A protein surface that mixes greasy helical side chains with charged groups and polar loops poses an awkward chemical problem. A binder has to cover the nonpolar parts while making up for the hydrogen bonds to water that the polar parts give up. Here that surface belonged to an anti-sigma factor antagonist from Actinomycetota, and the binder was a 125-residue nanobody.

The target sequence: MEIKATKNGDALEVALSGRLDTNTSPDLEGYLRENLEGVASLAIDLADTQYVSSAGLRVFLFAHKELAKVGSGLTLRHPNEYIADVLDATGFTEILTVEQ

The starting nanobody: QVQLVESGGGLVQPGGSLRLSCAASGFTVSSSILNWVRQPPGKGLEWVSDINYKGNSTTYADSVEGRFTIIRDNDKKMVYLQMTSLKTEDTAVYYCARGPSDYENGVRDFVVLYEGQGTQVTVSS

Here is the predicted structure of the unmutated complex.
């Protein structure tokens, strides 16, 4: 899994390539824990992400809760059809912002 | 607002049976995966079972497979947990929950997004 990030002021955009699963989720969580200070807007771009497991969704929930502390939240962008269906069926679409 | 209200808990003897109910509202129940999770005394949450939106795919923790059955009624917005052959180890607060679960690296992983207040099940002689 590859993480590519762009920070512009207090906005952070993170692009994920590959799989976000039990083996790779610690890398994303570690990145976020080191880089969310001062961030007021977070988007995760899933355009090149093939799969997200429950471990990956836990990292999204962590990120969302961190942004909620400053009155914001997590935005997910460009989920594939499988990931979008998982987000809807599990209830994440009621918590997170999901954009096409 | 998402609401999950559990009921049907109580005191039963080992080998007994009990049926838990969960009334769900505030979301599209008919397109949602629903879970039962439990918290034994002094322990963390354990995932128990899930059911897909149609009710035709169910999974269970190894410790309860063959004894517990998860059932949904989308028209009534209800989920049930039918428990049989109860053991003292089944003593816990049982919660109906929303969130993902999957089996990864030989381990069931789950995330609880929403849960109710729970219903106490006590299995004791």
């Amino acid at each position: 899994m590859e993480i590519k990030a762009t920070k512009n002021g207090d906005a952070l955009e993170v692009a994920l390539s590959g799989r976000l699963d039990t083996n790779t989720s610690p890398d994303l969580e570690g990145y976020l824990r080191e880089n969310l200070e001062g961030v007021a807007s977070l988007a995760i771009d899933l355009a090149d992400t093939q799969y997200v497991s429950s471990a990956g969704l836990r990292v999204f929930l962590f990120a969302h809760k961190e942004l909620a502390k400053v009155g914001s939240g997590l935005t997910l962008r460009h989920p594939n059809e499988y990931i979008a269906d998982v987000l809807d069926a599990t209830g994440f679409t009621e918590i997170l912002t999901v954009e096409q | 607002q998402v609401q999950l209200v559990e009921s049907g808990g109580g005191l039963v003897q080992p080998g007994g049976s009990l049926r838990l109910s969960c009334a769900a509202s505030g979301f599209t129940v008919s397109s949602s995966i629903l879970n039962w999770v439990r918290q034994p005394p002094g322990k963390g949450l354990e995932w128990v079972s899930d059911i897909n939106y149609k009710g035709n795919s169910t999974t269970y923790a190894d410790s309860v497979e063959g004894r517990f059955t998860i059932i949904r009624d989308n028209d009534k917005k209800m989920v049930y947990l039918q428990m049989t052959s109860l053991k003292t180890e089944d003593t816990a607060v049982y919660y109906c929950a929303r969130g993902p679960s999957d089996y990864e690296n030989g381990v069931r992983d789950f995330v609880v997004l929403y849960e109710g207040q729970g219903t106490q099940v006590t299995v004791s002689s």

Every structure and every effect on binding came from a computer model's assessment of the interface, and none was measured. Residues are numbered sequentially along each chain, without an antibody numbering scheme.

The first mutant, R98F, put phenylalanine at the base of the nanobody's CDR3 loop, where Arg98 had formed a salt bridge with the target's Glu94. In terms of predicted binding, it was a large step backward from the starting design. The model could no longer place the nanobody with confidence, perhaps because a purely nonpolar ring offered nothing to the polar groups nearby.

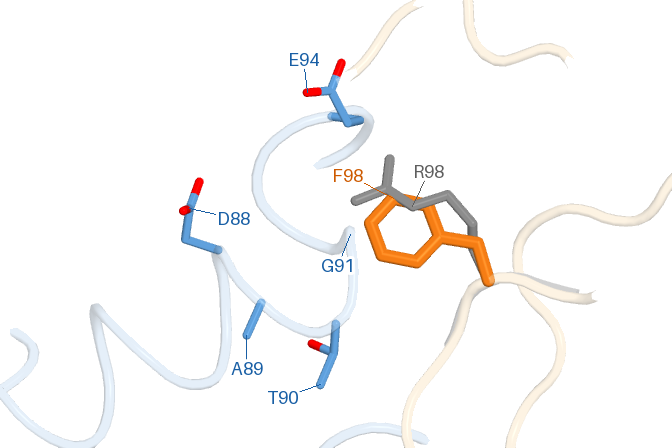
R98F near the target's Asp88, Thr90 and Glu94, with the old side chain in gray, the new one in orange and target residues in blue. In every panel, a dashed line is a polar contact in that particular model; a bond that most other predictions lack is treated as absent in the text.

F110E swapped an aromatic ring for a carboxylate later in CDR3, where the backbone of Phe110 had hydrogen-bonded to the target's Arg58. With this mutation, the modelled association deteriorated sharply, and no reliable pose emerged. Glutamate could make the same backbone bond, so that contact did not explain the loss. The ring may have supported the loop's shape.

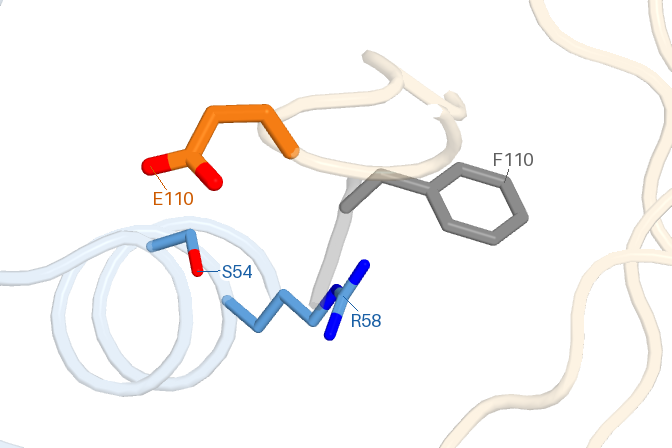
F110E beside the target's Ser54 and Arg58.

D102L replaced a CDR3 aspartate that had rested against the target's Ser54, hydrogen-bonding to its backbone and side chain. This mutant was expected to bind far less tightly than the starting design. Its position on the target became uncertain, plausibly because leucine, though similar in shape, has no side-chain oxygen to accept those bonds.

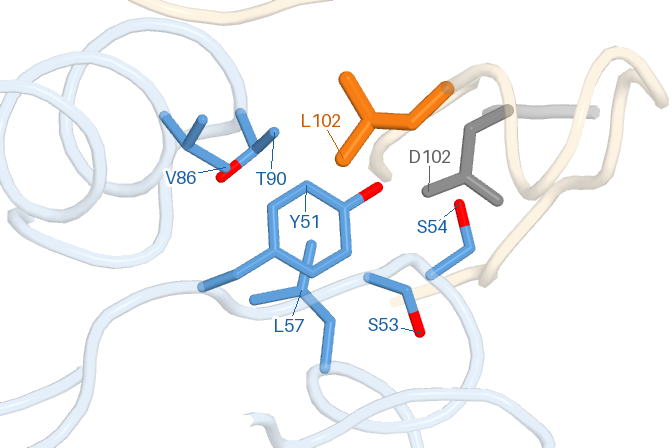
D102L with the target's Tyr51, Ser53, Ser54 and Leu57.

N105S shortened the nanobody's Asn105, a hydrogen-bond partner of Asn23 in a target loop. For computed binding, this was a major setback, leaving no trustworthy arrangement of the complex. Serine is also polar, but its hydroxyl may have lacked the reach or geometry of the amide.

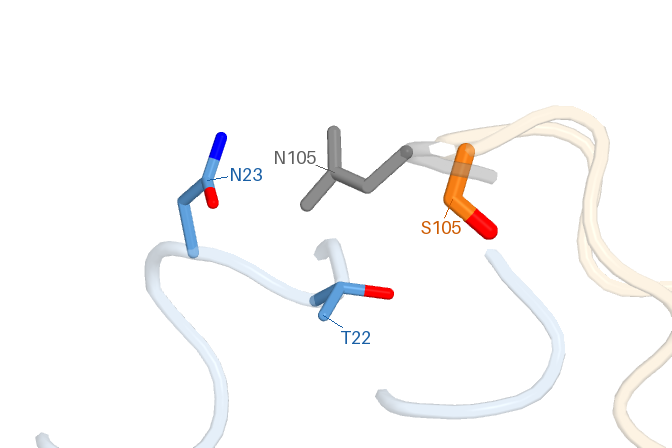
N105S, laid onto the earlier design's pose, near the target's Thr22 and Asn23.

L113F enlarged a leucine near the end of CDR3 that had nestled among the target's Leu61, Gly91, Phe92 and Ile95. The predicted association became much weaker, and the model did not settle on a pose. A rigid ring was probably the wrong shape for this patch, even though it kept the hydrophobic character.

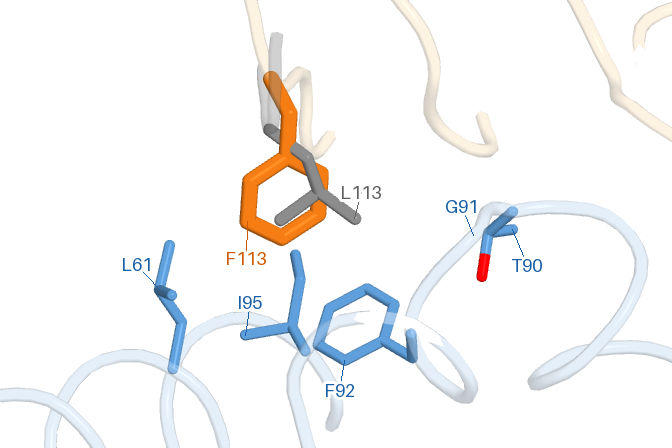
L113F among the target's Leu61, Gly91, Phe92 and Ile95.

G99R introduced a long, charged side chain where the nanobody's Gly99 had only grazed the target's Thr90. The mutant was predicted to bind far more weakly than the start, and it could not be placed reliably. There may have been no room for arginine, or the loop may have needed glycine's backbone freedom.

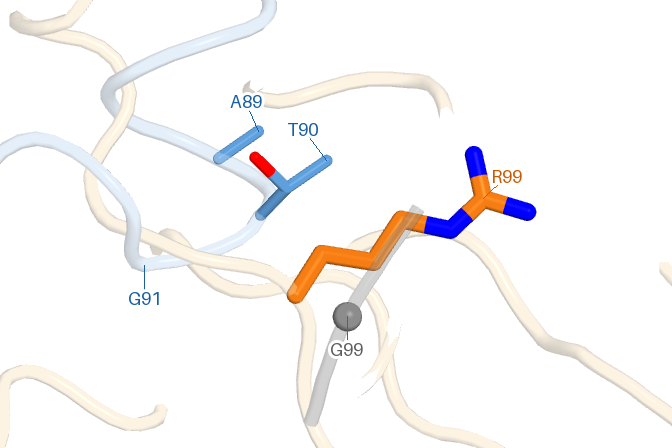
G99R, overlaid on the earlier design's pose, beside the target's Ala89, Thr90 and Gly91.

R98Y exchanged the nanobody's Arg98, the salt-bridge partner of the target's Glu94, for tyrosine. In terms of predicted binding, it was neither a gain nor a loss, so arginine stayed. Tyr98 hydrogen-bonded to the backbone of the target's Asp88 and lay against Thr90 and Gly91, while the nanobody's Tyr114 picked up contact with Glu94. Since phenylalanine lacks only the hydroxyl, that group probably let tyrosine compensate for the missing salt bridge.

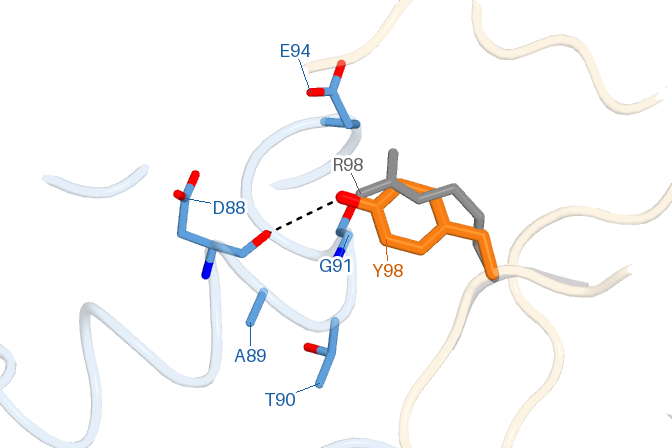
R98Y with the target's Asp88, Thr90, Gly91 and Glu94.

V111W placed tryptophan where CDR3's Val111 had leaned on the target's Arg58. With this mutation, the computed association fell off steeply. No convincing pose remained, which suggested that the space between loop and helix suited valine's compact shape.

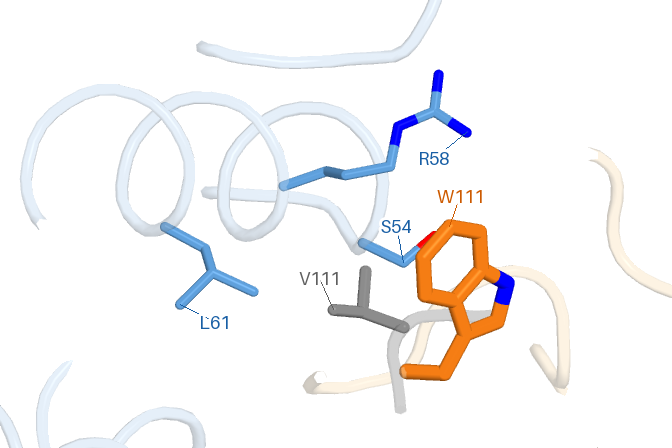
V111W near the target's Ser54, Arg58 and Leu61.

Y53T put threonine in place of a CDR2 tyrosine that had made no consistent contact with the target. The mutant was expected to bind more tightly than the start, and it became the best design so far, on which the following mutants were built. Thr53 had no lasting contact either, so the interface offered no direct explanation. An indirect effect on neighboring loops was one possibility.

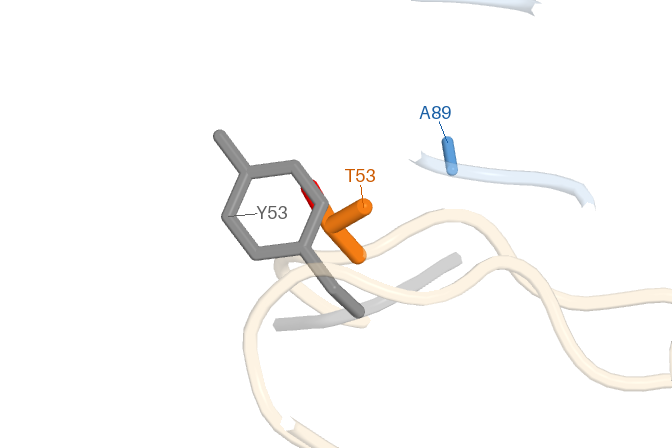
Y53T shown with the target's Ala89.

I33Y altered a CDR1 isoleucine that had sat against the target's Ala89 and shared a backbone-to-backbone hydrogen bond with it. In predicted binding, this was a long step back from the Y53T design. Tyr33 kept the backbone bond but lost the packing, suggesting that the close fit of the aliphatic side chain mattered in its own right.

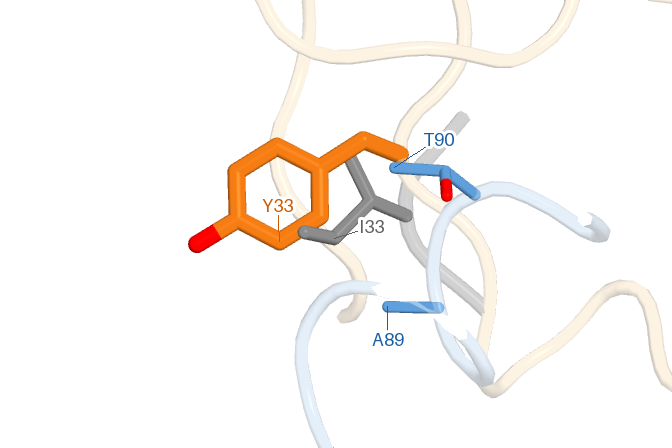
I33Y next to the target's Ala89 and Thr90.

V111P substituted proline for the nanobody valine that touched the target's Arg58. The modelled association worsened greatly, and the binding geometry became uncertain. Proline is close to valine in size, but it restricts the backbone and removes an amide hydrogen, so the loop's conformation probably mattered here along with bulk.

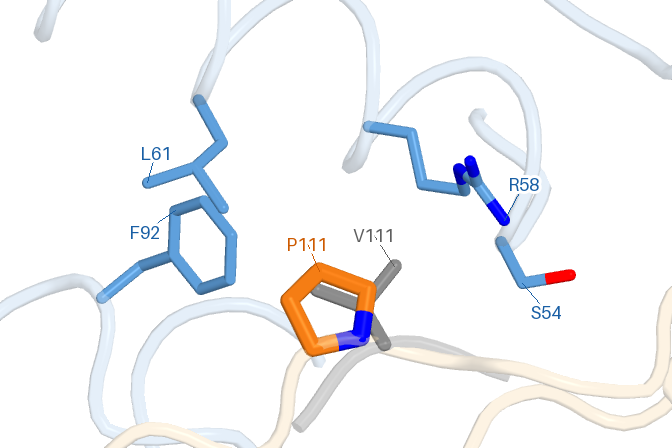
V111P with the target's Ser54, Arg58, Leu61 and Phe92.

D109Q removed the charge from CDR3's Asp109, which had formed a salt bridge with the target's Arg58. This mutant was predicted to bind about as well as the best design so far, and it was not carried forward. Gln109 merely brushed the target's Thr22, Ser54, Ala55 and Arg58. The salt bridge apparently added little, as can happen when the cost of shedding water offsets the attraction between charges.

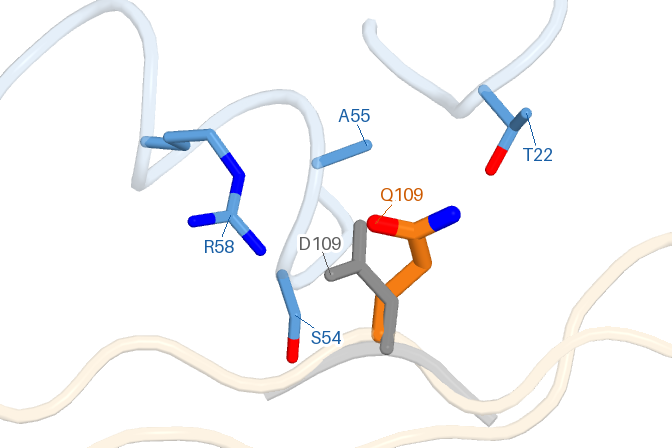
D109Q near the target's Thr22, Ser54, Ala55 and Arg58.

L113I moved the branch point of the nanobody leucine that lay against the target's Leu61, Gly91, Phe92 and Ile95. For computed binding, it was a step backward. Ile113 retained the other partners but lost Leu61. Together with the larger drop for phenylalanine, this suggested that the patch was sensitive to side-chain shape.

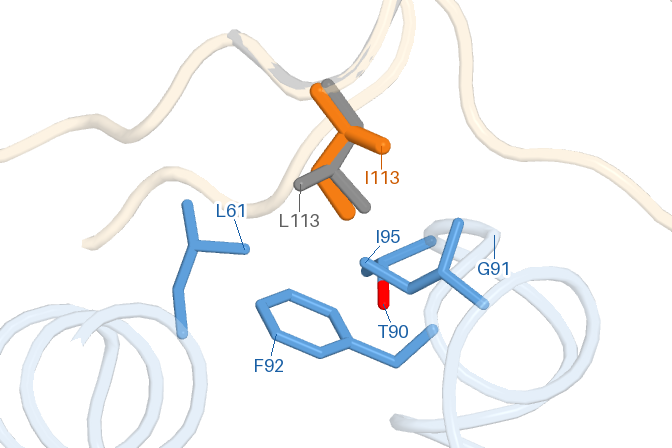
L113I beside the target's Leu61, Gly91, Phe92 and Ile95.

R98S put a small hydroxyl-bearing residue in place of the nanobody arginine that paired with the target's Glu94. The predicted association deteriorated severely relative to the Y53T design, with no dependable pose. Taken with phenylalanine and tyrosine, serine suggested that this position needed both a polar group and enough length to deliver it to the target.

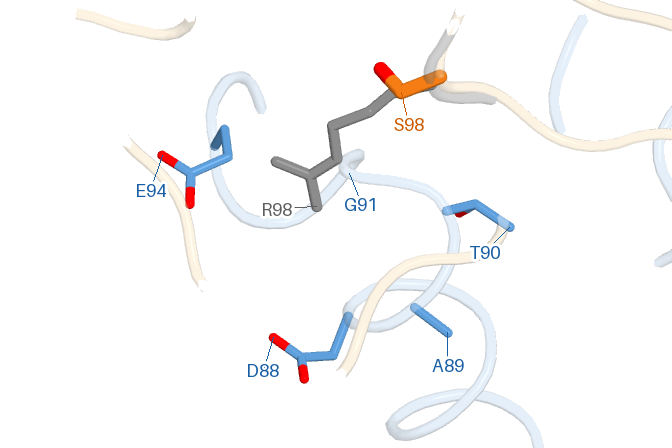
R98S with the target's Asp88, Ala89, Thr90 and Glu94.

P100Y brought tyrosine into CDR3 where Pro100 had contacted the target's Ser54, Leu57, Thr90 and Phe92. The mutant was expected to bind more tightly than the Y53T design, and it became the best design so far. Tyr100 kept Ser54, Leu57 and Thr90, traded Phe92 for Val86, and hydrogen-bonded to the target's Tyr82.

Elsewhere on the nanobody, Val111 gained packing against the target's Ser54 and Leu57, Ser101 lost its backbone hydrogen bond to Ser54, and Tyr114 lost contact with Ile95. The ring likely filled the space between the target's helices more fully and found a partner for its hydroxyl, outweighing those losses.

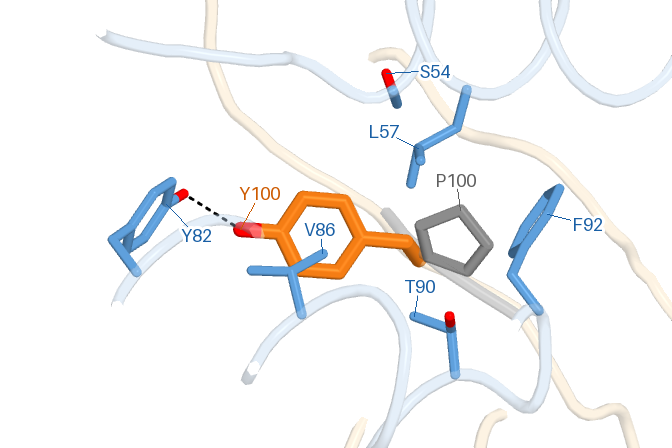
P100Y among the target's Ser54, Leu57, Tyr82, Val86, Thr90 and Phe92.

E104D, made on that design, shortened a CDR3 glutamate that had hydrogen-bonded to the target's Thr22 and Ser53 while pressing against Thr22 and the like-charged Asp21. In terms of predicted binding, it made no real difference, and glutamate was kept. Asp104 preserved those contacts and also packed against Ser53, while the backbone of the nanobody's Asp109 gained a hydrogen bond to the target's Ser54. Either acid seemed able to reach these polar groups, and neither escaped the nearby negative charge.

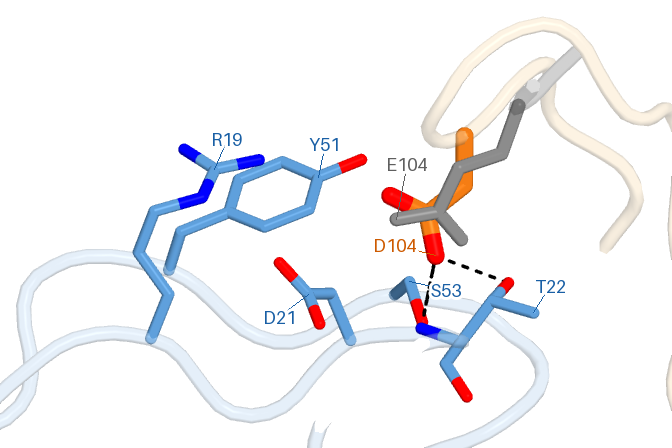
E104D near the target's Asp21, Thr22 and Ser53.

The best design overall carried Y53T and P100Y. It was predicted to bind far better than the start, with a confidently modelled interface.

Its sequence: QVQLVESGGGLVQPGGSLRLSCAASGFTVSSSILNWVRQPPGKGLEWVSDINTKGNSTTYADSVEGRFTIIRDNDKKMVYLQMTSLKTEDTAVYYCARGYSDYENGVRDFVVLYEGQGTQVTVSS

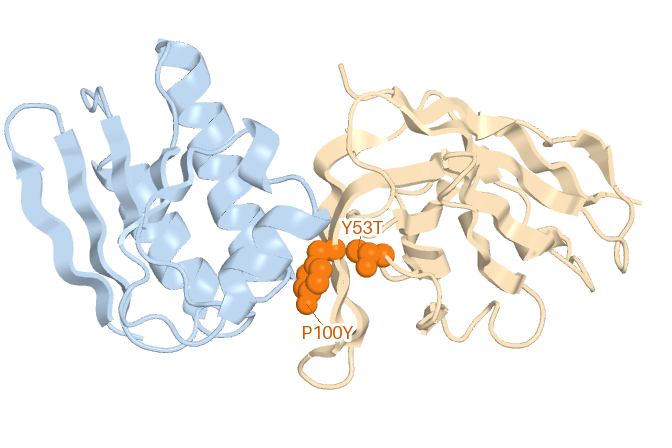
The whole final complex, with the target in pale blue, the nanobody in pale orange and the side chains changed by Y53T and P100Y as orange spheres.

Against this target, the predictions favored a CDR3 with closely fitted side chains facing the helices. That meant tyrosine at nanobody position 100, reaching the target's Tyr82 and Val86, a compact valine at 111, and leucine at 113 against the target's Phe92 and Ile95. On the polar side, they favored Asp102 for the target's Ser54, Asn105 for its Asn23, and a long side chain with a polar tip, arginine or tyrosine, at 98. Either acid served at 104, and the charge at 109 appeared dispensable. Outside CDR3, they preferred Ile33 against the target's Ala89, and threonine over tyrosine at 53.

The substitutions to avoid, by these predictions, were the aromatic rings tried at 33, 111 and 113, proline at 111, isoleucine at 113, leucine at 102, serine at 105, and phenylalanine or serine at 98. Gly99 and Phe110 also fared far better than their charged replacements, although their contacts with the target gave little sign of their importance.